Substitutions in a nanobody against Ignisphaera lipoate–protein ligase

The target, Ignisphaera lipoate–protein ligase (possibly one domain of it): MAIQLERTIRARGGKTVTIYMKISNCRILDIAITGDFFSYPEDAIERLERALALCASIACIELAIDTISRSAHLLGVEWEELKQYLVDMFRLGCQ

The starting nanobody, numbered sequentially along the chain: QVQLVESGGGVVQAGGSLRLSCAASGSLFGVRAMAWYRQAPGNVRRLVAAILFRFGGTNYEDSVRGRFTISRDNAENTVSLQMNSLKPEDTAIYYCNVAKYSSLSSGGADSWGQGTQVTVSS

Co-folded model of the target and the binder:
Amino acid sequence: MAIQLERTIRARGGKTVTIYMKISNCRILDIAITGDFFSYPEDAIERLERALALCASIACIELAIDTISRSAHLLGVEWEELKQYLVDMFRLGCQ
Amino acid sequence: QVQLVESGGGVVQAGGSLRLSCAASGSLFGVRAMAWYRQAPGNVRRLVAAILFRFGGTNYEDSVRGRFTISRDNAENTVSLQMNSLKPEDTAIYYCNVAKYSSLSSGGADSWGQGTQVTVSS
Repeated sequence: MAIQLERTIRARGGKTVTIYMKISNCRILDIAITGDFFSYPEDAIERLERALALCASIACIELAIDTISRSAHLLGVEWEELKQYLVDMFRLGCQ
Repeated sequence: QVQLVESGGGVVQAGGSLRLSCAASGSLFGVRAMAWYRQAPGNVRRLVAAILFRFGGTNYEDSVRGRFTISRDNAENTVSLQMNSLKPEDTAIYYCNVAKYSSLSSGGADSWGQGTQVTVSS
């Protein structure tokens, strides 16, 4: 059975980030990350979402973040805090 | 190209309610959300509420959470904003736009509509 998780977070830059994660048997089946932050390139989070939708481990999540962050900049949320939120949600859904 | 028409604004007493409507025409290809923004005099336009096409999820600015409700009618490509318990600080021009990216702040259409004025008297 899949579990749907939602977390709304006030990032340190004062922006609101909402993460939706569908997870089953420790595998991310679907994910959406949205908020009033800014990203450059504009599609960076969409690329991250695609990479995360295949993840079945924390290491996969960390690699996805590390890969996208090398070529993208966020304003209003930091890559490290986004990574931590995703890992925390994954741990919760994997239990 | 997406064209957006806002309606439903007006003058209302504090504590009152209004319902805004946004009609979208044109193609929604690649759009991930529809959203309401507002701009008070002397301020920048900022996100108020968004409704995502996926997950059925919503996003609200902290100051309106619990008072405003965004909803979508897929058959009409219409998004509504039900505004309850209105306060004078909600006074602004309200704009609707689409979002093609996860960053909801910028809007997605090349141009904004004229907006609809909401004025809340104390």

All structures and binding effects here are computed predictions, not measurements.

The first mutant combines F to E at position 55 and G to R at 57, in CDR2, with S to R at 102 in CDR3. The modelled interface deteriorates sharply, leaving no reliable binding mode. Originally, binder F55 lies against target Y20, A32 and their neighbors, G57 only grazes target Y20, and S102 sits against target I45. Charges may suit these nonpolar contacts poorly, but the three effects cannot be separated.

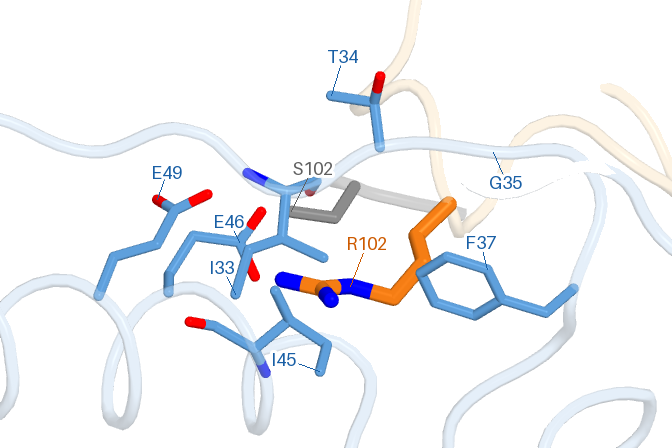
S to R at 102, overlaid on the earlier pose near target I33, I45 and E46, with the old side chain gray, the new orange and the target blue. Here and below, any dashes link polar atoms that lie close in one sampled model; the description keeps to bonds found in a majority of the models.

On its own, S to A at position 102 is expected to enhance affinity. Alanine gives up the hydroxyl's hydrogen bonds to target I33 and E46, but keeps the backbone bonds to G35 and E46 and the packing on I45. Binder S103 gains contact with target S39, while binder R54 loses target I31 and E49. A methyl group probably suits the surface beside I45 better than a hydroxyl, which is costly to strip of water. This mutant becomes the reference.

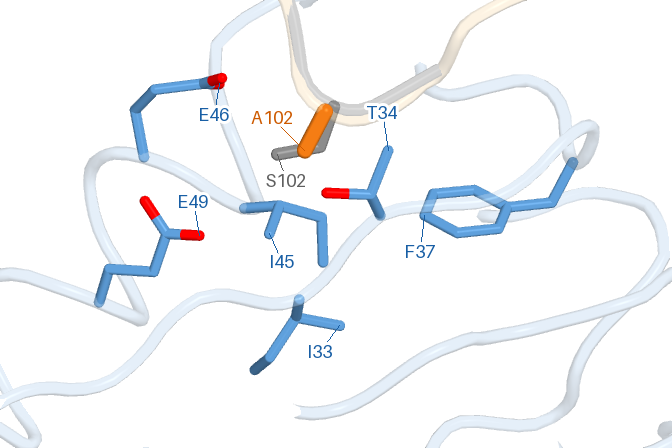
S to A at 102, near target I33, I45 and E46.

R to K at position 54, in CDR2, leaves predicted affinity about the same. Either residue forms a salt bridge with target D30, so in this background the positive charge seems to matter more than the group carrying it. The reference keeps arginine.

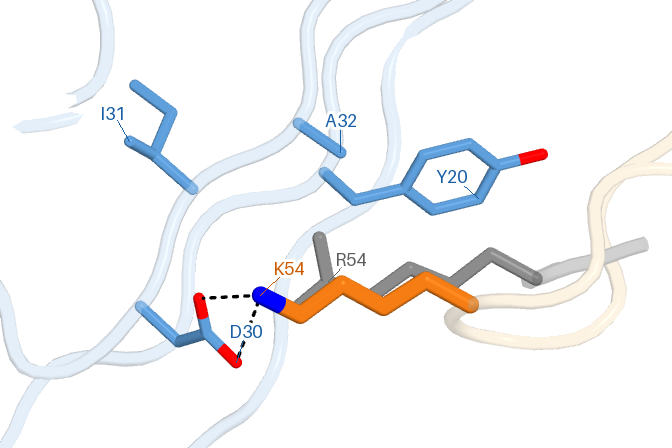
R to K at 54, near target D30 and I31.

With Y to W at position 101, in CDR3, the modelled interaction gets weaker. Tryptophan rests on target E42, D43 and E46 just as tyrosine does, so the contacts do not explain why it fares worse.

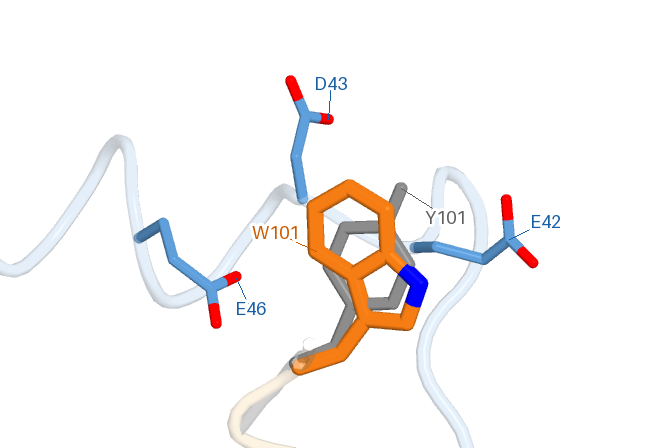
Y to W at 101, with target E42, D43 and E46.

Y to F at position 101 is computed to be neutral. The ring stays on target E42 and D43 and loses E46, suggesting that the tyrosine hydroxyl contributes little.

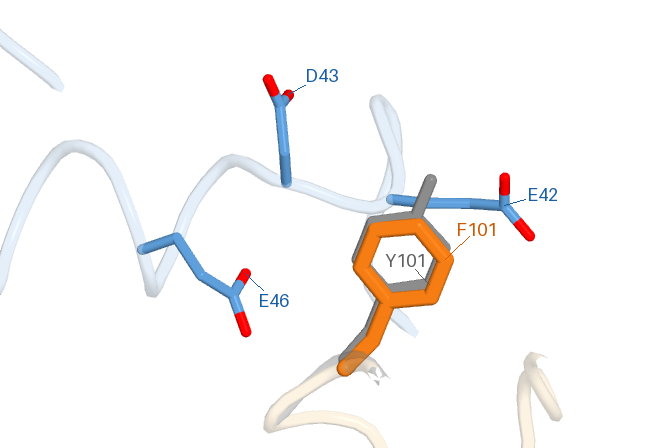
Y to F at 101, beside target E42, D43 and E46.

The modelled interface is essentially unchanged by Y to H at position 101. The smaller ring packs on target E42, leaves D43 and hydrogen-bonds to E46, while binder S103 stops packing on target S39. The polar bond may offset the lost packing. Tyrosine stays in the reference.

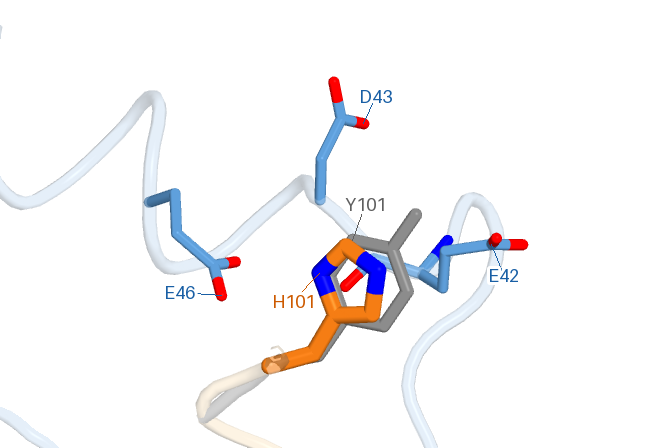
Y to H at 101, near target E42, D43 and E46.

F to Y at position 55 makes no appreciable difference to predicted affinity. The ring still covers target Y20 and A32, and now also touches D30 and hydrogen-bonds to it. An exposed carboxylate is already well served by water, which may be why the added bond earns nothing. Phenylalanine is retained.

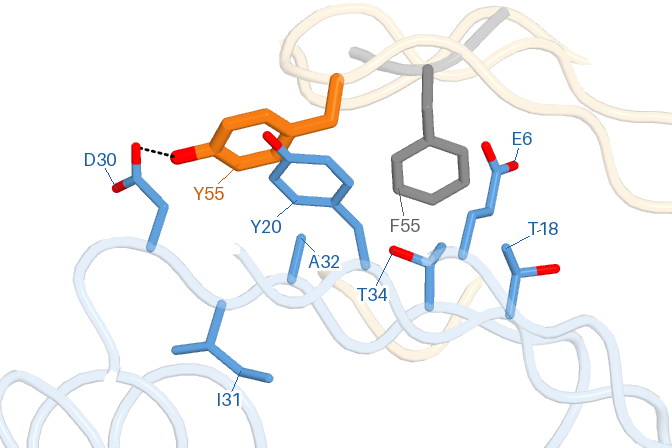
F to Y at 55, with target Y20, D30 and A32.

A to V at position 102 is computed to be strongly unfavorable. Where alanine lies against target I45 and bonds through its backbone to G35 and E46, valine yields no dependable placement of the nanobody. Branching so near the main chain probably crowds that close approach.

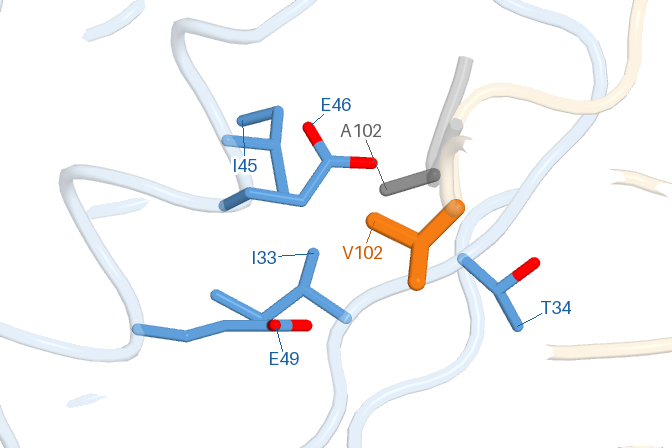
A to V at 102, near target I33, I45 and E46.

F to R at position 55 is expected to reduce affinity. Arginine keeps contact with target Y20 and forms a salt bridge with D30, but leaves A32; binder N59 also picks up target T16. Since phenylalanine and tyrosine both do better, a ring over Y20 and A32 appears to be worth more than another charge pair.

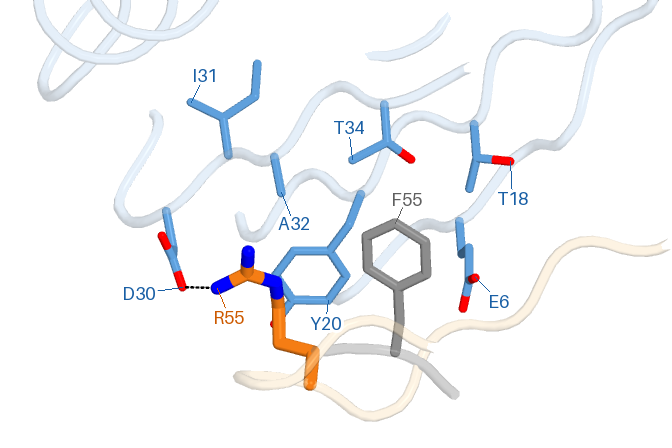
F to R at 55, beside target Y20, D30 and A32.

The next mutant carries Y to G at position 101, A to Y at 102 and S to A at 105, and the modelled interaction gets much weaker. Glycine abandons target E42, D43 and E46. The new tyrosine does find room, against target F37, F38, S39 and I45, but binder S103 loses its hold on F37 and S39. Binder A105 touches target D36 without serine's hydrogen bond. Added contacts at 102 apparently cannot pay for the losses around it, though no substitution is isolated.

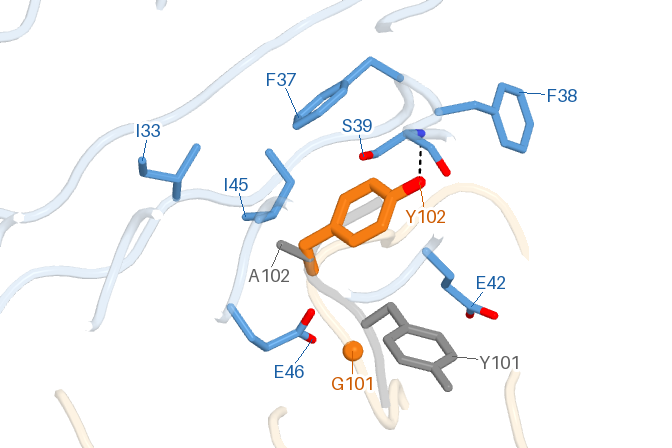
A to Y at 102 and Y to G at 101, near target F37, F38, E42 and I45.

Combining R to H at position 32, in CDR1, with F to Y at 55 and Y to F at 101 is expected to reduce affinity greatly. The model no longer settles on a complex. In the reference, binder R32 forms salt bridges with target E46 and E49 and hydrogen-bonds to I33 and T34, a role that short, mostly uncharged histidine would struggle to fill. The other two substitutions are each neutral alone, so histidine is the likely cause, although it is not tested separately.

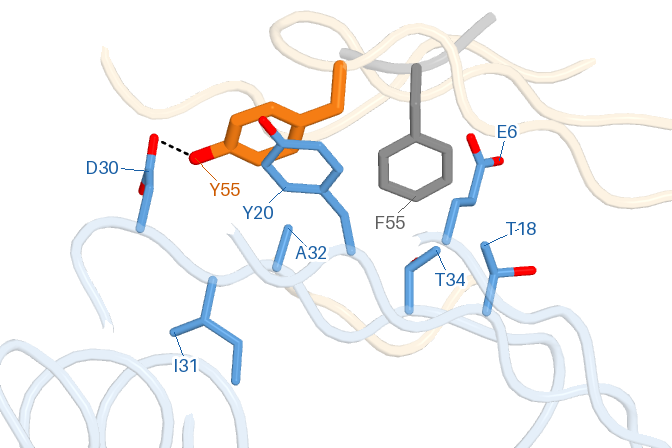
F to Y at 55, shown with target Y20, D30 and A32.

With A to V at position 102, S to H at 103 and L to P at 104, the modelled interface deteriorates severely, and no convincing arrangement emerges. In the reference, this stretch hydrogen-bonds to the target backbone at G35, F37 and S39. Proline lacks an amide hydrogen and could disturb the pairing with G35, but valine alone already has this effect, so we learn little about its companions.

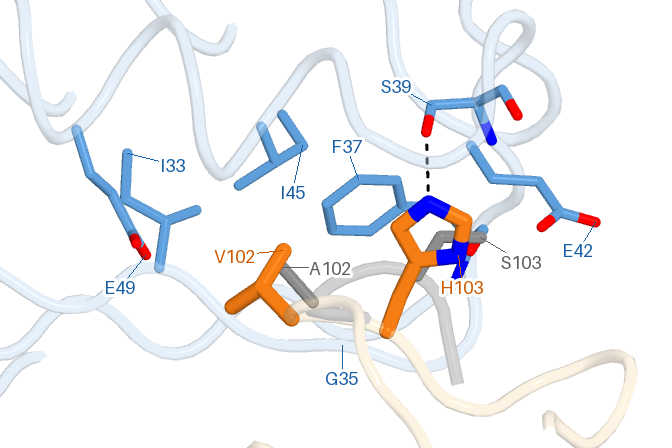
S to H at 103 and A to V at 102, near target G35, F37, S39 and I45.

R to K at position 32, A to I at 99 and S to N at 103 are together computed to be favorable. Lysine preserves the salt bridges to target E46 and E49 and the bond to I33, dropping the one to T34. Position 99, in CDR3, makes no persistent target contact either way. Asparagine keeps the bond to the backbone of target F37 and trades packing on F37 and S39 for D36. Elsewhere, binder R54 regains target I31 and E49 and binder F55 reaches target M21, while binder D62 loses target R10 and binder S105 its bond to D36. The gain may come from better seating of CDR2, but no single substitution can claim it. All three enter the reference.

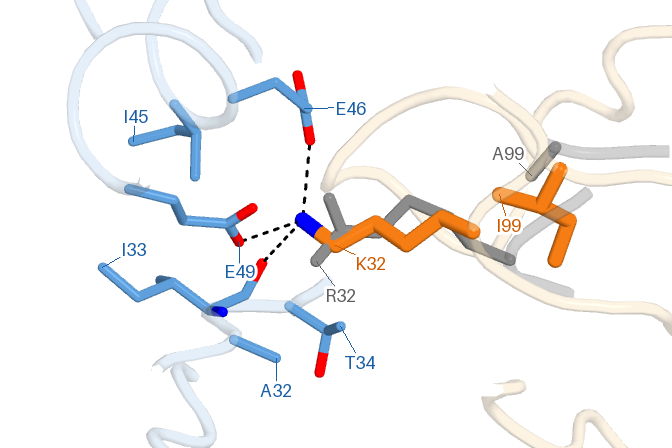
R to K at 32 and A to I at 99, with target I33, T34, E46 and E49.

R to S at position 54 makes the modelled interaction far weaker, with no trustworthy binding mode remaining. Arginine here bridges target D30 and E49 and bonds to the backbone of I31. Serine has neither the reach nor the charge, and the earlier tolerance of lysine suggests that a long, basic side chain is what counts.

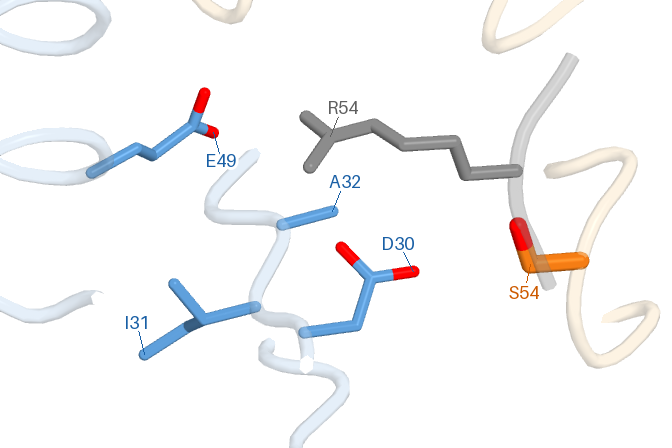
R to S at 54, near target D30, I31 and E49.

The modelled interface improves with L to I at position 52 and F to L at 53, in CDR2, plus G to N at 108 in CDR3. Isoleucine stays on target Y20 but leaves T34, which binder K32 now packs against. Positions 53 and 108 have no lasting contact with the target before or after. These small shifts do not account for the gain, which might reflect loop shape. The three substitutions are carried into the reference together.

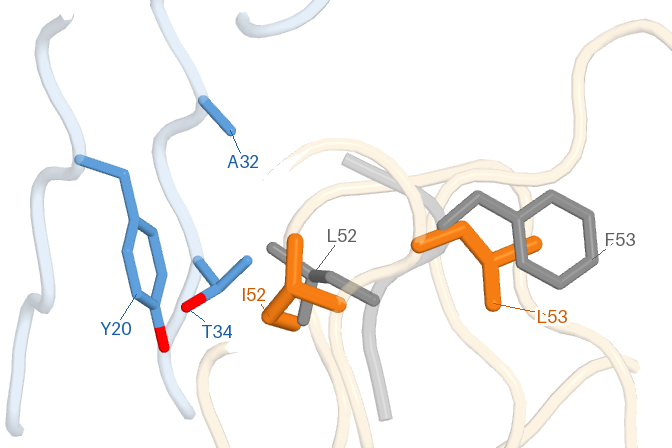
L to I at 52 and F to L at 53, with target Y20, A32 and T34.

R to Y at position 54, F to Q at 55 and Y to R at 101 are jointly computed to be very unfavorable. CDR2 shifts: binder Y54 lies on target Y20 and A32, without the salt bridges to D30 and E49, while binder Q55 moves toward target E6 and binder I52 leaves Y20. Binder R101 gains a salt bridge with target E42 but loses D43. Removing the charge at 54 and the ring at 55 plausibly explains the decline, though neither is isolated here.

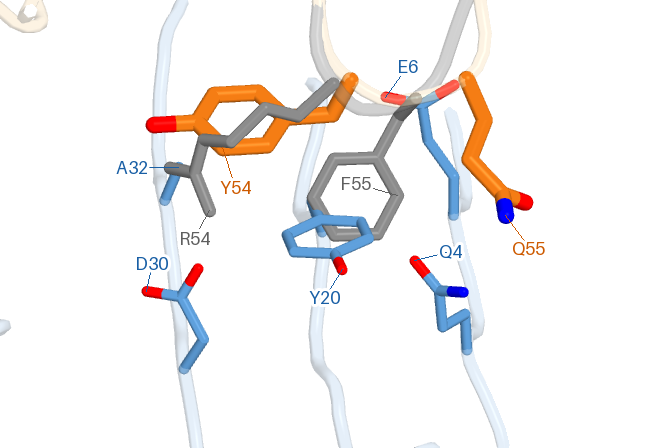
F to Q at 55 and R to Y at 54, with the old binder overlaid on the new pose near target E6, Y20, D30 and A32.

The best design overall is the reference carrying K32, I52, L53, I99, A102, N103 and N108. Its interface is confidently modelled, and its predicted binding is far stronger than that of the starting nanobody.

Its sequence is: QVQLVESGGGVVQAGGSLRLSCAASGSLFGVKAMAWYRQAPGNVRRLVAAIILRFGGTNYEDSVRGRFTISRDNAENTVSLQMNSLKPEDTAIYYCNVIKYANLSSGNADSWGQGTQVTVSS

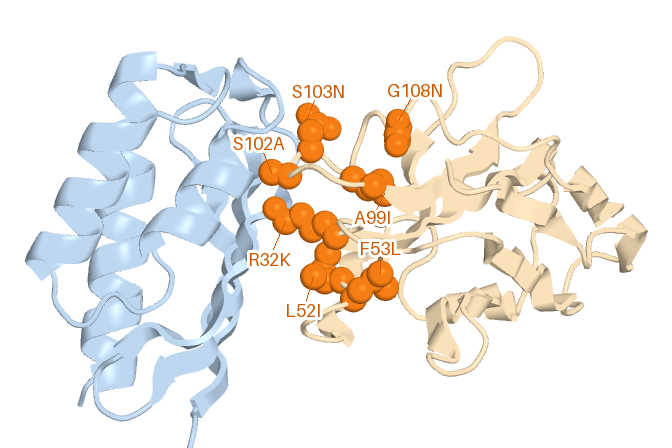
The whole final complex, with the target pale blue, the binder pale orange and side chains that differ from the start as orange spheres.

Against this target, the predictions favor long, basic side chains at binder positions 32 and 54, the first facing target E46 and E49, the second D30 and E49. They favor phenylalanine or tyrosine at binder 55, over target Y20 and A32, with an aliphatic neighbor at 52. Binder 101 accepts tyrosine, phenylalanine or histidine beside target E42. Alanine is preferred at binder 102, against target I45, within a stretch from 102 to 104 that hydrogen-bonds to the target backbone at G35 and F37. The models argue against losing either positive charge, trading the ring at 55 for a charge, and placing tryptophan at 101 or valine at 102.